# Shaping a minibinder for a bacterial DNA repair methyltransferase

An arginine stands on a helix of the bacterial methylated-DNA–protein-cysteine methyltransferase, offering a positive charge at its tip and a hydrocarbon stem beneath. The site around it also includes a methionine, further arginines and neighboring loops. The starting design against this target was a helical minibinder of 84 residues.

Target sequence: MERMLFIETPVGKLGITASDEAVTRIFFGREYRNRRRPRNAPEACTPETGGPLLLQAAAELAEYFAGTRREFTLPLAPAGTPFQQAVWEALRMIPYGETRTYGQIAAQIGRPTACRAVGMANNRNPIAIVVPCHRVVGSTGALVGYAGGLGVKTHLLNLEKAHED

Starting binder: QKLSPEEFAELLEELRKEAGGGKLTPEDVLYIAADYLKDYVDDPEEFEREMRKFMKEVGASDEEIEKQVASEEFRQTAKSILSQ

Folding the sequences together gives this model.
């Protein structure tokens, strides 16, 4: 059974969903407001009713925004196609404070001719921040296509740069 | 979940530049169209039918279409999309 917790962050409200075993989504408030609730959307919890995994996720995100956490220890189960899974796994290999281009990710997953599809999969990332889709940029450094908005993407990149050592 | 139409257009244009311009590759077509179609179809036969239609609209040949829908990547993509 999935549960959902909302937390307040420097970039606004984030929603976190998890089963008993894994985090399945992390999303920005604008994404929640802009779509109809799914037919089987989880009920929103309080911190007291969310269970240990949602509380762990909230704590790790708070540490991330404070600049003291660079890597997450959360079990993840994002739903997606095999192609999307390959892209999201490649994103997780991008070190804190670094960026990659869409073409670099396409080459990394063995699909150098699927750069546009990589960009779409990056945009469809269900687990923001923890799967670091914000670390993918255009070859000129252009920031486009972020579900939380480009202000959030810029904030996350600046936060990481400031704390990379 | 969804970018505004303007944000989406900006993403597509940047991705076009990143790819060096030109026609969508067969892999791009598969994965982009599948993401679009998952909102419209409920079963594998409908999914394949709509994918063929989409591929014709974007200029794929009959040979390219048959190769695509016979591929393991298409099968796995369809299975993942329709499994909820």
């Amino acid at each position: 059974m999935e549960r959902m917790l909302f937390i307040e962050t420097p970039v606004g409200k984030l929603g976190i969903t998890a089963s008993d075993e894994a985090v399945t989504r992390i999303f920005f408030g604008r994404e929640y407001r802009n779509r109809r609730r799914p037919r089987n959307a989880p009920e929103a919890c309080t911190p007291e009713t969310g269970g240990p995994l949602l509380l762990q996720a909230a704590a790790e995100l708070a540490e991330y925004f404070a600049g003291t956490r660079r890597e997450f220890t959360l079990p993840l189960a994002p739903a997606g196609t095999p192609f999307q899974q390959a892209v999201w796994e490649a994103l997780r290999m991008i070190p804190y404070g670094e960026t990659r281009t869409y073409g670099q990710i396409a080459a990394q997953i063995g699909r150098p001719t699927a750069c546009r599809a990589v960009g779409m999969a990056n945009n469809r990332n269900p687990i923001a921040i923890v799967v670091p889709c914000h670390r993918v940029v255009g070859s000129t450094g252009a920031l486009v296509g972020y579900a939380g908005g480009l202000g959030v993407k810029t904030h996350l990149l600046n936060l990481e740069k400031a704390h990379e050592d | 979940q969804k970018l505004s139409p303007e944000e989406f257009a900006e993403l597509l244009e940047e991705l076009r530049k990143e790819a060096g311009g030109g026609k969508l590759t067969p892999e791009d077509v598969l994965y982009i169209a599948a993401d679009y179609l998952k909102d419209y179809v409920d079963d594998p036969e409908e999914f394949e039918r709509e994918m063929r239609k989409f591929m014709k609209e974007v200029g794929a040949s009959d040979e390219e279409i048959e190769k695509q829908v016979a591929s393991e990547e298409f099968r796995q993509t369809a299975k993942s999309i329709l499994s909820q």

All structures and binding outcomes described here were computed, not measured. Each variant was compared with the parent, meaning the best design up to that point. Swaps always refer to the binder.

## The second helix and the loop before it

Swapping in D28E left the binder a stronger predicted binder of the target. In the binder's second helix, Asp28 had formed a salt bridge with target Arg116 and hydrogen bonds to the backbone of Arg116 and Ala117. Glu28 kept the bridge, bonded to the backbone of Cys115 and Arg116, and added packing against Ala117. Its extra methylene probably helped it fit this stretch of the target. This variant became the parent.

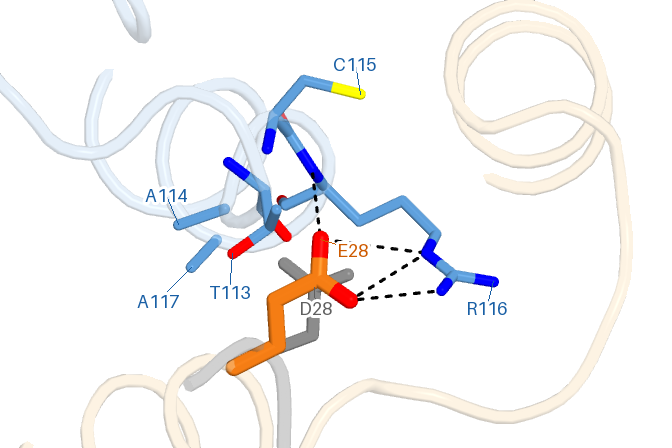
D28E beside target Ala114, Cys115, Arg116 and Ala117, with the old side chain in gray, the new one in orange and target residues in blue. Here and below, any dashes link polar atoms that lie close in one sampled model; the text counts only contacts that most of the models share.

T25A could be thought of as neutral for predicted binding. The binder's loop residue Thr25 had hydrogen-bonded to the backbone of target Thr113, which alanine only grazed. The binder shifted and found other contacts, perhaps offsetting the loss. The parent was retained.

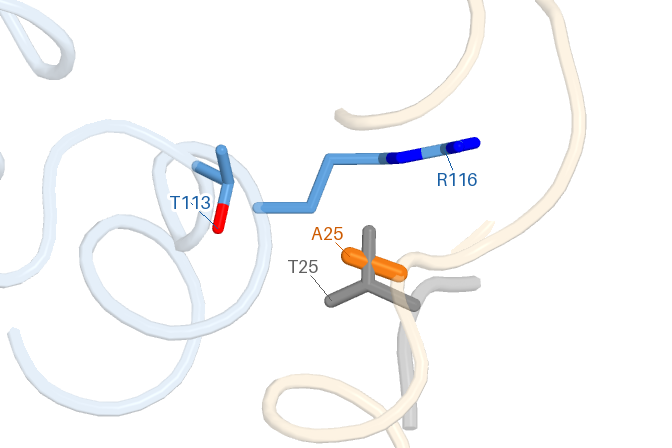
T25A near target Thr113 and Arg116.

With Y31D, the predicted interaction was severely undermined. Tyr31, in the binder's second helix, had rested against target Phe83 and Ala117 and hydrogen-bonded to Arg111. The variant could not be placed reliably on the target and was dropped. A short, charged aspartate was presumably a poor substitute for a ring covering a nonpolar patch.

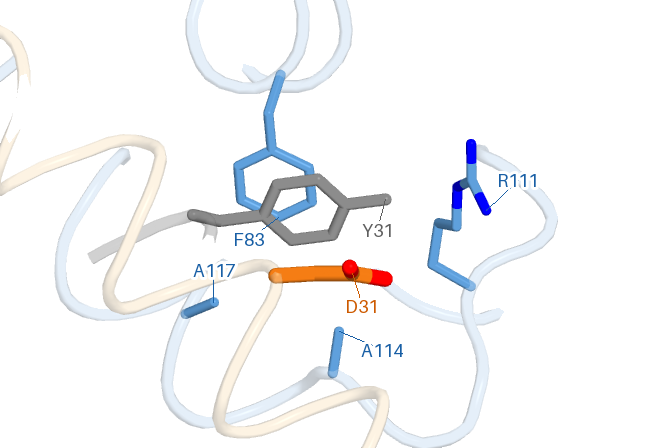
Y31D, overlaid on the parent's pose, with target Phe83, Arg111, Ala114 and Ala117.

## The first two helices and the amino terminus

The binder with L15F, E18Q and Y31N fell far short of the parent in predicted binding. In its first helix, Leu15 had lain against target Tyr102, Arg116 and Gly119, while Glu18 had hydrogen-bonded to Ser139. No dependable binding arrangement emerged. Losing the Tyr31 ring again was a plausible cause, although the other swaps may have contributed.

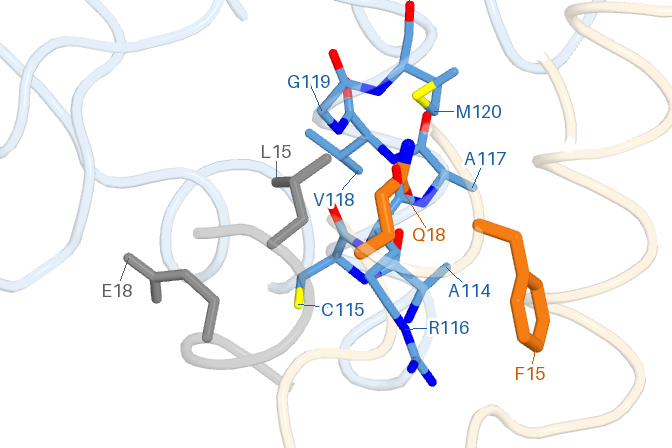
E18Q and L15F, overlaid on the parent's pose, along target Ala114 through Met120.

Swapping in L3N, L11N and D35Y gave a much weaker predicted binder. Binder Leu3, near the amino terminus, and Leu11, in the first helix, had both touched target Asn123 and Gly145. Asp35, in the second helix, had hydrogen-bonded to Gln84 and paired with Arg124. The variant gave up nonpolar surface and a negative charge together, and its placement was too uncertain to separate the effects.

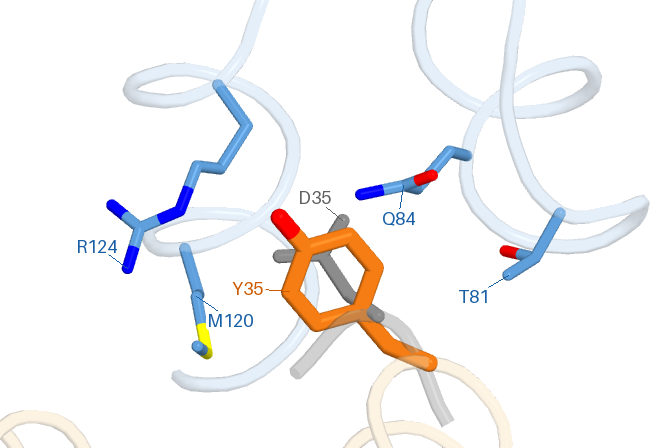
D35Y near target Thr81, Gln84, Met120 and Arg124.

The combination of K2E, E14R and D35L amounted to a large downgrade in modelled binding. Binder Lys2 had hardly engaged the target, while Glu14, in the first helix, had touched target Gly138 and Val144. Again no reliable complex was found. Like tyrosine, leucine at 35 could not form a salt bridge with Arg124, suggesting that the acid mattered, though neither variant isolated it.

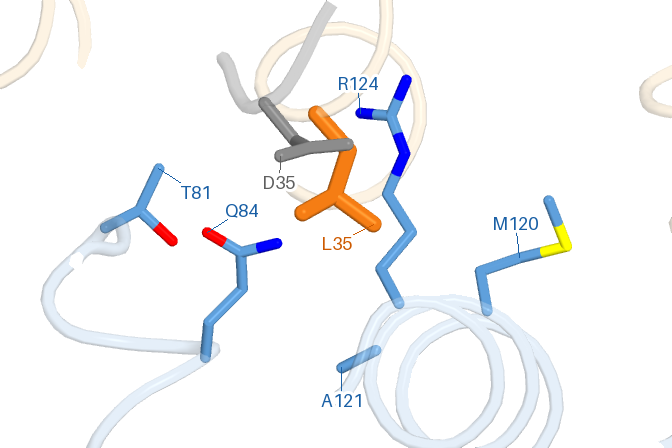
D35L near target Gln84, Met120, Ala121 and Arg124.

After L3F, E7Q and E18D, the predicted interaction was essentially undisturbed. Binder Phe3 lay against target Met120, Asn123 and Arg124, leaving the old contacts with Gly145 and Tyr146. Gln7, in the first helix, gave up a salt bridge to Arg30, while the shorter Asp18 still bonded to Ser139. Gains and losses apparently balanced, and the parent stayed.

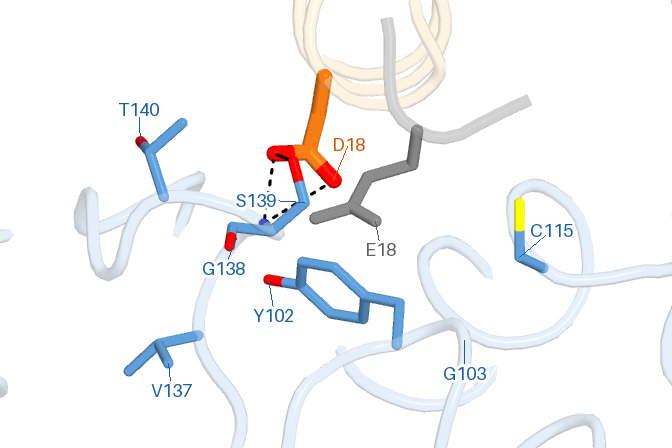
E18D near target Tyr102, Cys115, Gly138 and Ser139.

## The fifth helix and the first

The binder with S80W was predicted to outbind the parent. Ser80, in the binder's fifth helix, had touched only target Pro82. Tryptophan spread across target Gly80, Thr81 and Pro82 and hydrogen-bonded to the Gly80 backbone. A broad ring bearing a hydrogen-bond donor seemed to suit this stretch of small residues, even though the binder lost some contacts around Thr113 to Cys115. The swap was carried forward.

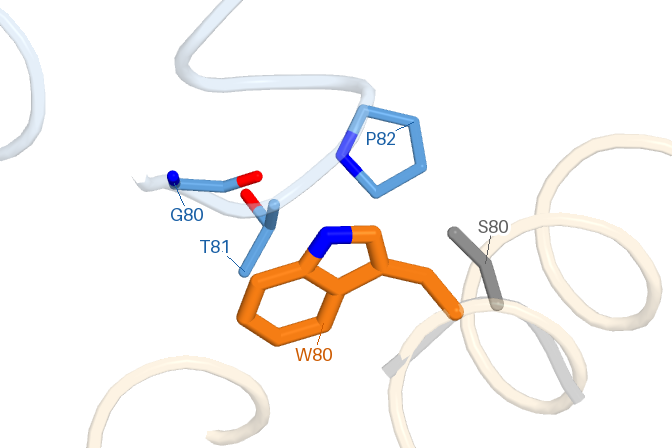
S80W beside target Gly80, Thr81 and Pro82.

Swapping in Q1S, L15I and W80Y greatly weakened predicted binding. Tyr80 preserved the tryptophan's contacts, and binder Gln1 had been only marginally involved. Ile15, however, lost leucine's contacts with target Tyr102, Arg116 and Gly119, and the binder shifted, pulling Leu3 from its partners. Isoleucine branches close to the backbone and may have fitted poorly, but it was not tested alone. The parent was retained.

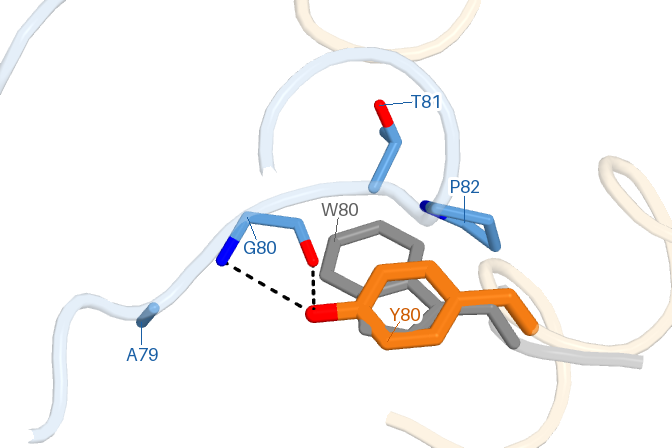
W80Y beside target Ala79 through Pro82.

Taken together, E18Y, I32M and F74W were an upgrade to predicted binding. Binder Glu18 had formed hydrogen bonds around target Thr101, Gly103 and Ser139. In a shifted complex, Tyr18 instead lay over Gly119 and Met120 and hydrogen-bonded to Asn123, using both ring and hydroxyl. Met32, in the second helix, kept isoleucine's contacts with Ala117 and Met120, and position 74, in the fifth, stayed off the interface. Binder Ala19 gained a backbone hydrogen bond to Arg116, while Leu3 lost its contacts. No single swap could be credited, and all three entered the parent.

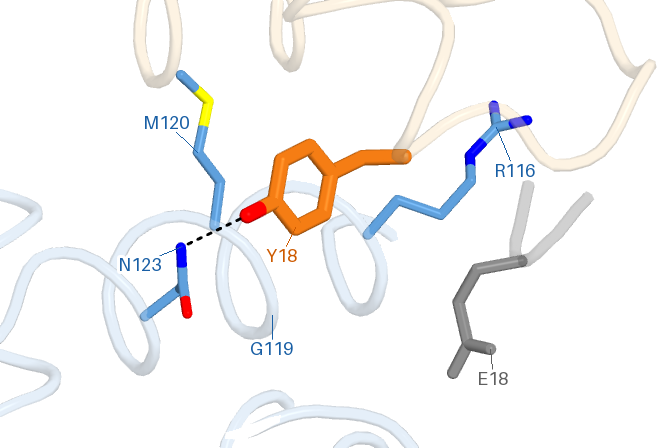
E18Y with target Arg116, Gly119, Met120 and Asn123, the previous binder overlaid on the new pose.

With G22E, Q76R and I81V, the modelled interaction was reinforced. Binder loop residue 22 only brushed target Arg116 before and after. In the fifth helix, position 81 remained without a lasting contact, while Arg76 brought a positive charge near target Arg111, normally an unfavorable pairing. The contacts did not explain the gain. This variant became the parent.

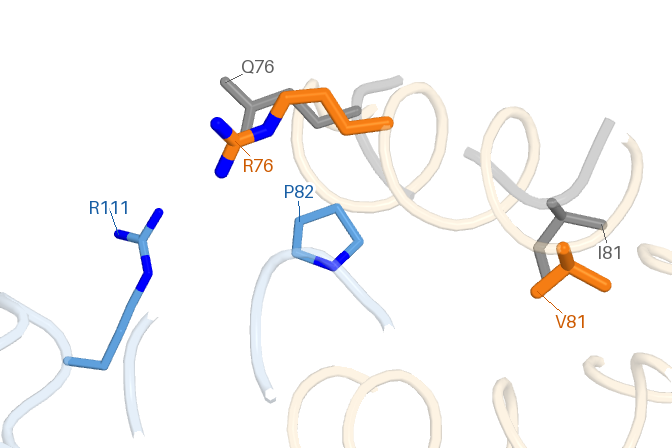
Q76R and I81V near target Pro82 and Arg111.

## Around target Met120 and Arg116

The binder with E14K, L15R and Y18K badly underperformed the parent in the prediction. All three original first-helix residues had leaned on target Met120. Arg15 still did, but both lysines disengaged, and the hydrogen bond to Asn123 went with the tyrosine. Added positive charge was probably ill suited to a methionine flanked by arginines. The variant was set aside.

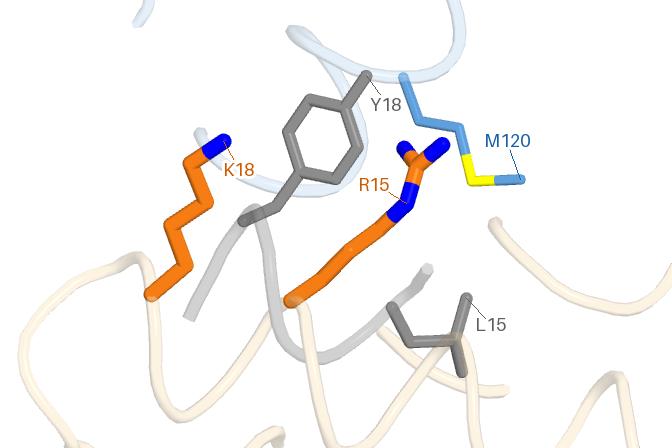
Y18K and L15R near target Met120, with the previous binder overlaid on the new pose.

Swapping in Y18I, E22Q and K23F left a far weaker predicted binder. In the binder's loop, position 22 remained peripheral and Phe23 kept lysine's backbone hydrogen bond to target Arg116. Ile18 touched Arg116 and Met120 but lost Gly119 and the bond to Asn123. Nonpolar bulk alone appeared not to replace tyrosine, though the loop's altered charges could also have mattered. The parent stayed.

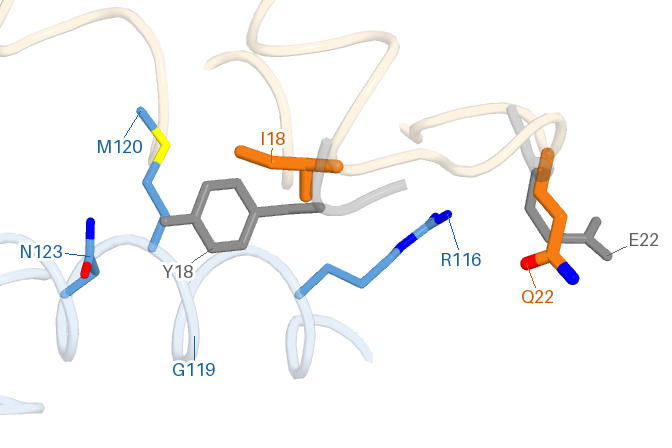
Y18I and E22Q near target Arg116, Gly119, Met120 and Asn123.

The set E14N, L24M and E28H was a downgrade to predicted binding. Binder Asn14 largely withdrew from target Met120, and loop residue 24 lost its faint contact with Arg116. His28 bonded to the Thr113 backbone in place of glutamate's salt bridge to Arg116. Binder Glu22 picked up a bridge to that arginine, possibly cushioning the loss, but the swaps were not kept.

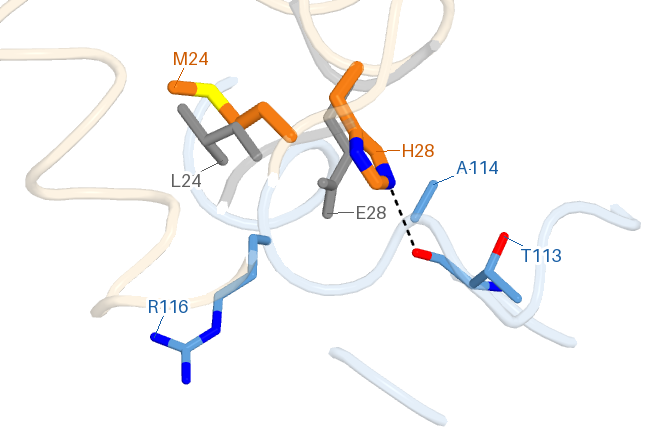
E28H and L24M near target Thr113, Ala114 and Arg116.

## Around target Arg111 and Pro82

Owing to K23R, E73F and R76F, the predicted interaction was sharply undermined. Binder Arg23 kept the backbone bond to target Arg116. In the fifth helix, Phe73 gave up glutamate's salt bridge with Arg111, and Phe76 only skimmed Pro82. Removing the like charge at 76 did not rescue the variant, and the lost bridge was the likeliest cause. The parent was retained.

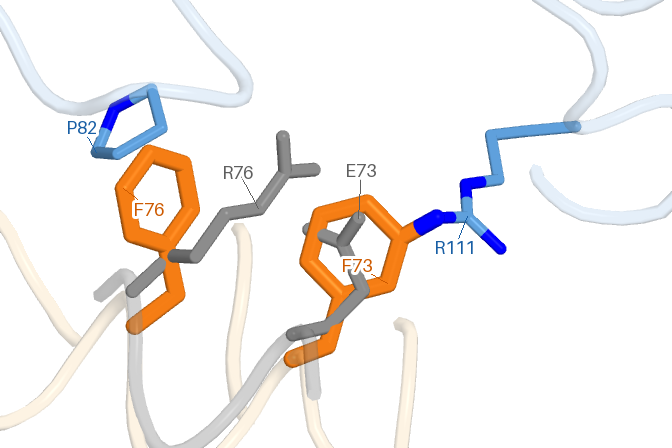
E73F and R76F near target Pro82 and Arg111.

The binder with W80Y alone roughly matched the parent in predicted binding. Tyrosine covered target Gly80, Thr81 and Pro82 and bonded to the Gly80 backbone, as tryptophan had. This suggested that Q1S or L15I lay behind the earlier loss involving W80Y, although the parent had changed since. Trp80 was kept.

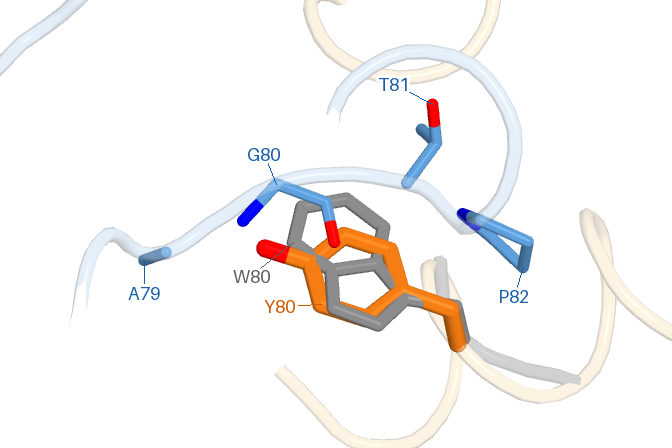
W80Y alone beside target Ala79 through Pro82.

## What the target wants from a binder

The best design carried D28E, S80W, E18Y, I32M, F74W, G22E, Q76R and I81V. It was predicted to bind far better than the starting design, with a confidently modelled interface.

Final binder: QKLSPEEFAELLEELRKYAGGEKLTPEEVLYMAADYLKDYVDDPEEFEREMRKFMKEVGASDEEIEKQVASEEWRRTAKWVLSQ

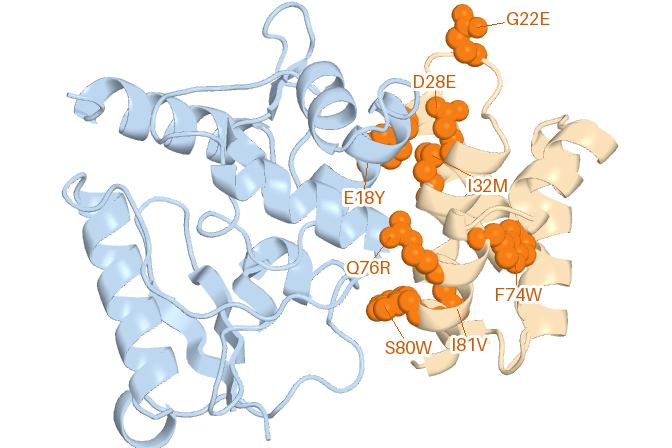
The final complex, with the target in pale blue, the binder in pale orange and side chains that differ from the start as orange spheres.

The predictions favored acids facing the target's arginines: binder Glu28 at Arg116, where it surpassed aspartate, Asp35 at Arg124 and Glu73 at Arg111. They also favored rings able to hydrogen-bond: Tyr31 over target Phe83 and Ala117, Tyr18 across Gly119 and Met120 toward Asn123, and tryptophan or tyrosine at binder position 80 along target Gly80 to Pro82. Binder Glu14, Leu15 and Met32 completed the packing around Met120, while the backbone at 19 and 23 bonded to Arg116.

The predictions disfavored replacing the Tyr31 ring with a small polar group, removing the acids paired with arginines, and crowding positive charge around Met120. The evidence was firmest at binder positions 28, 31 and 80, which were tested singly. The other preferences were inferred from swaps made in combination.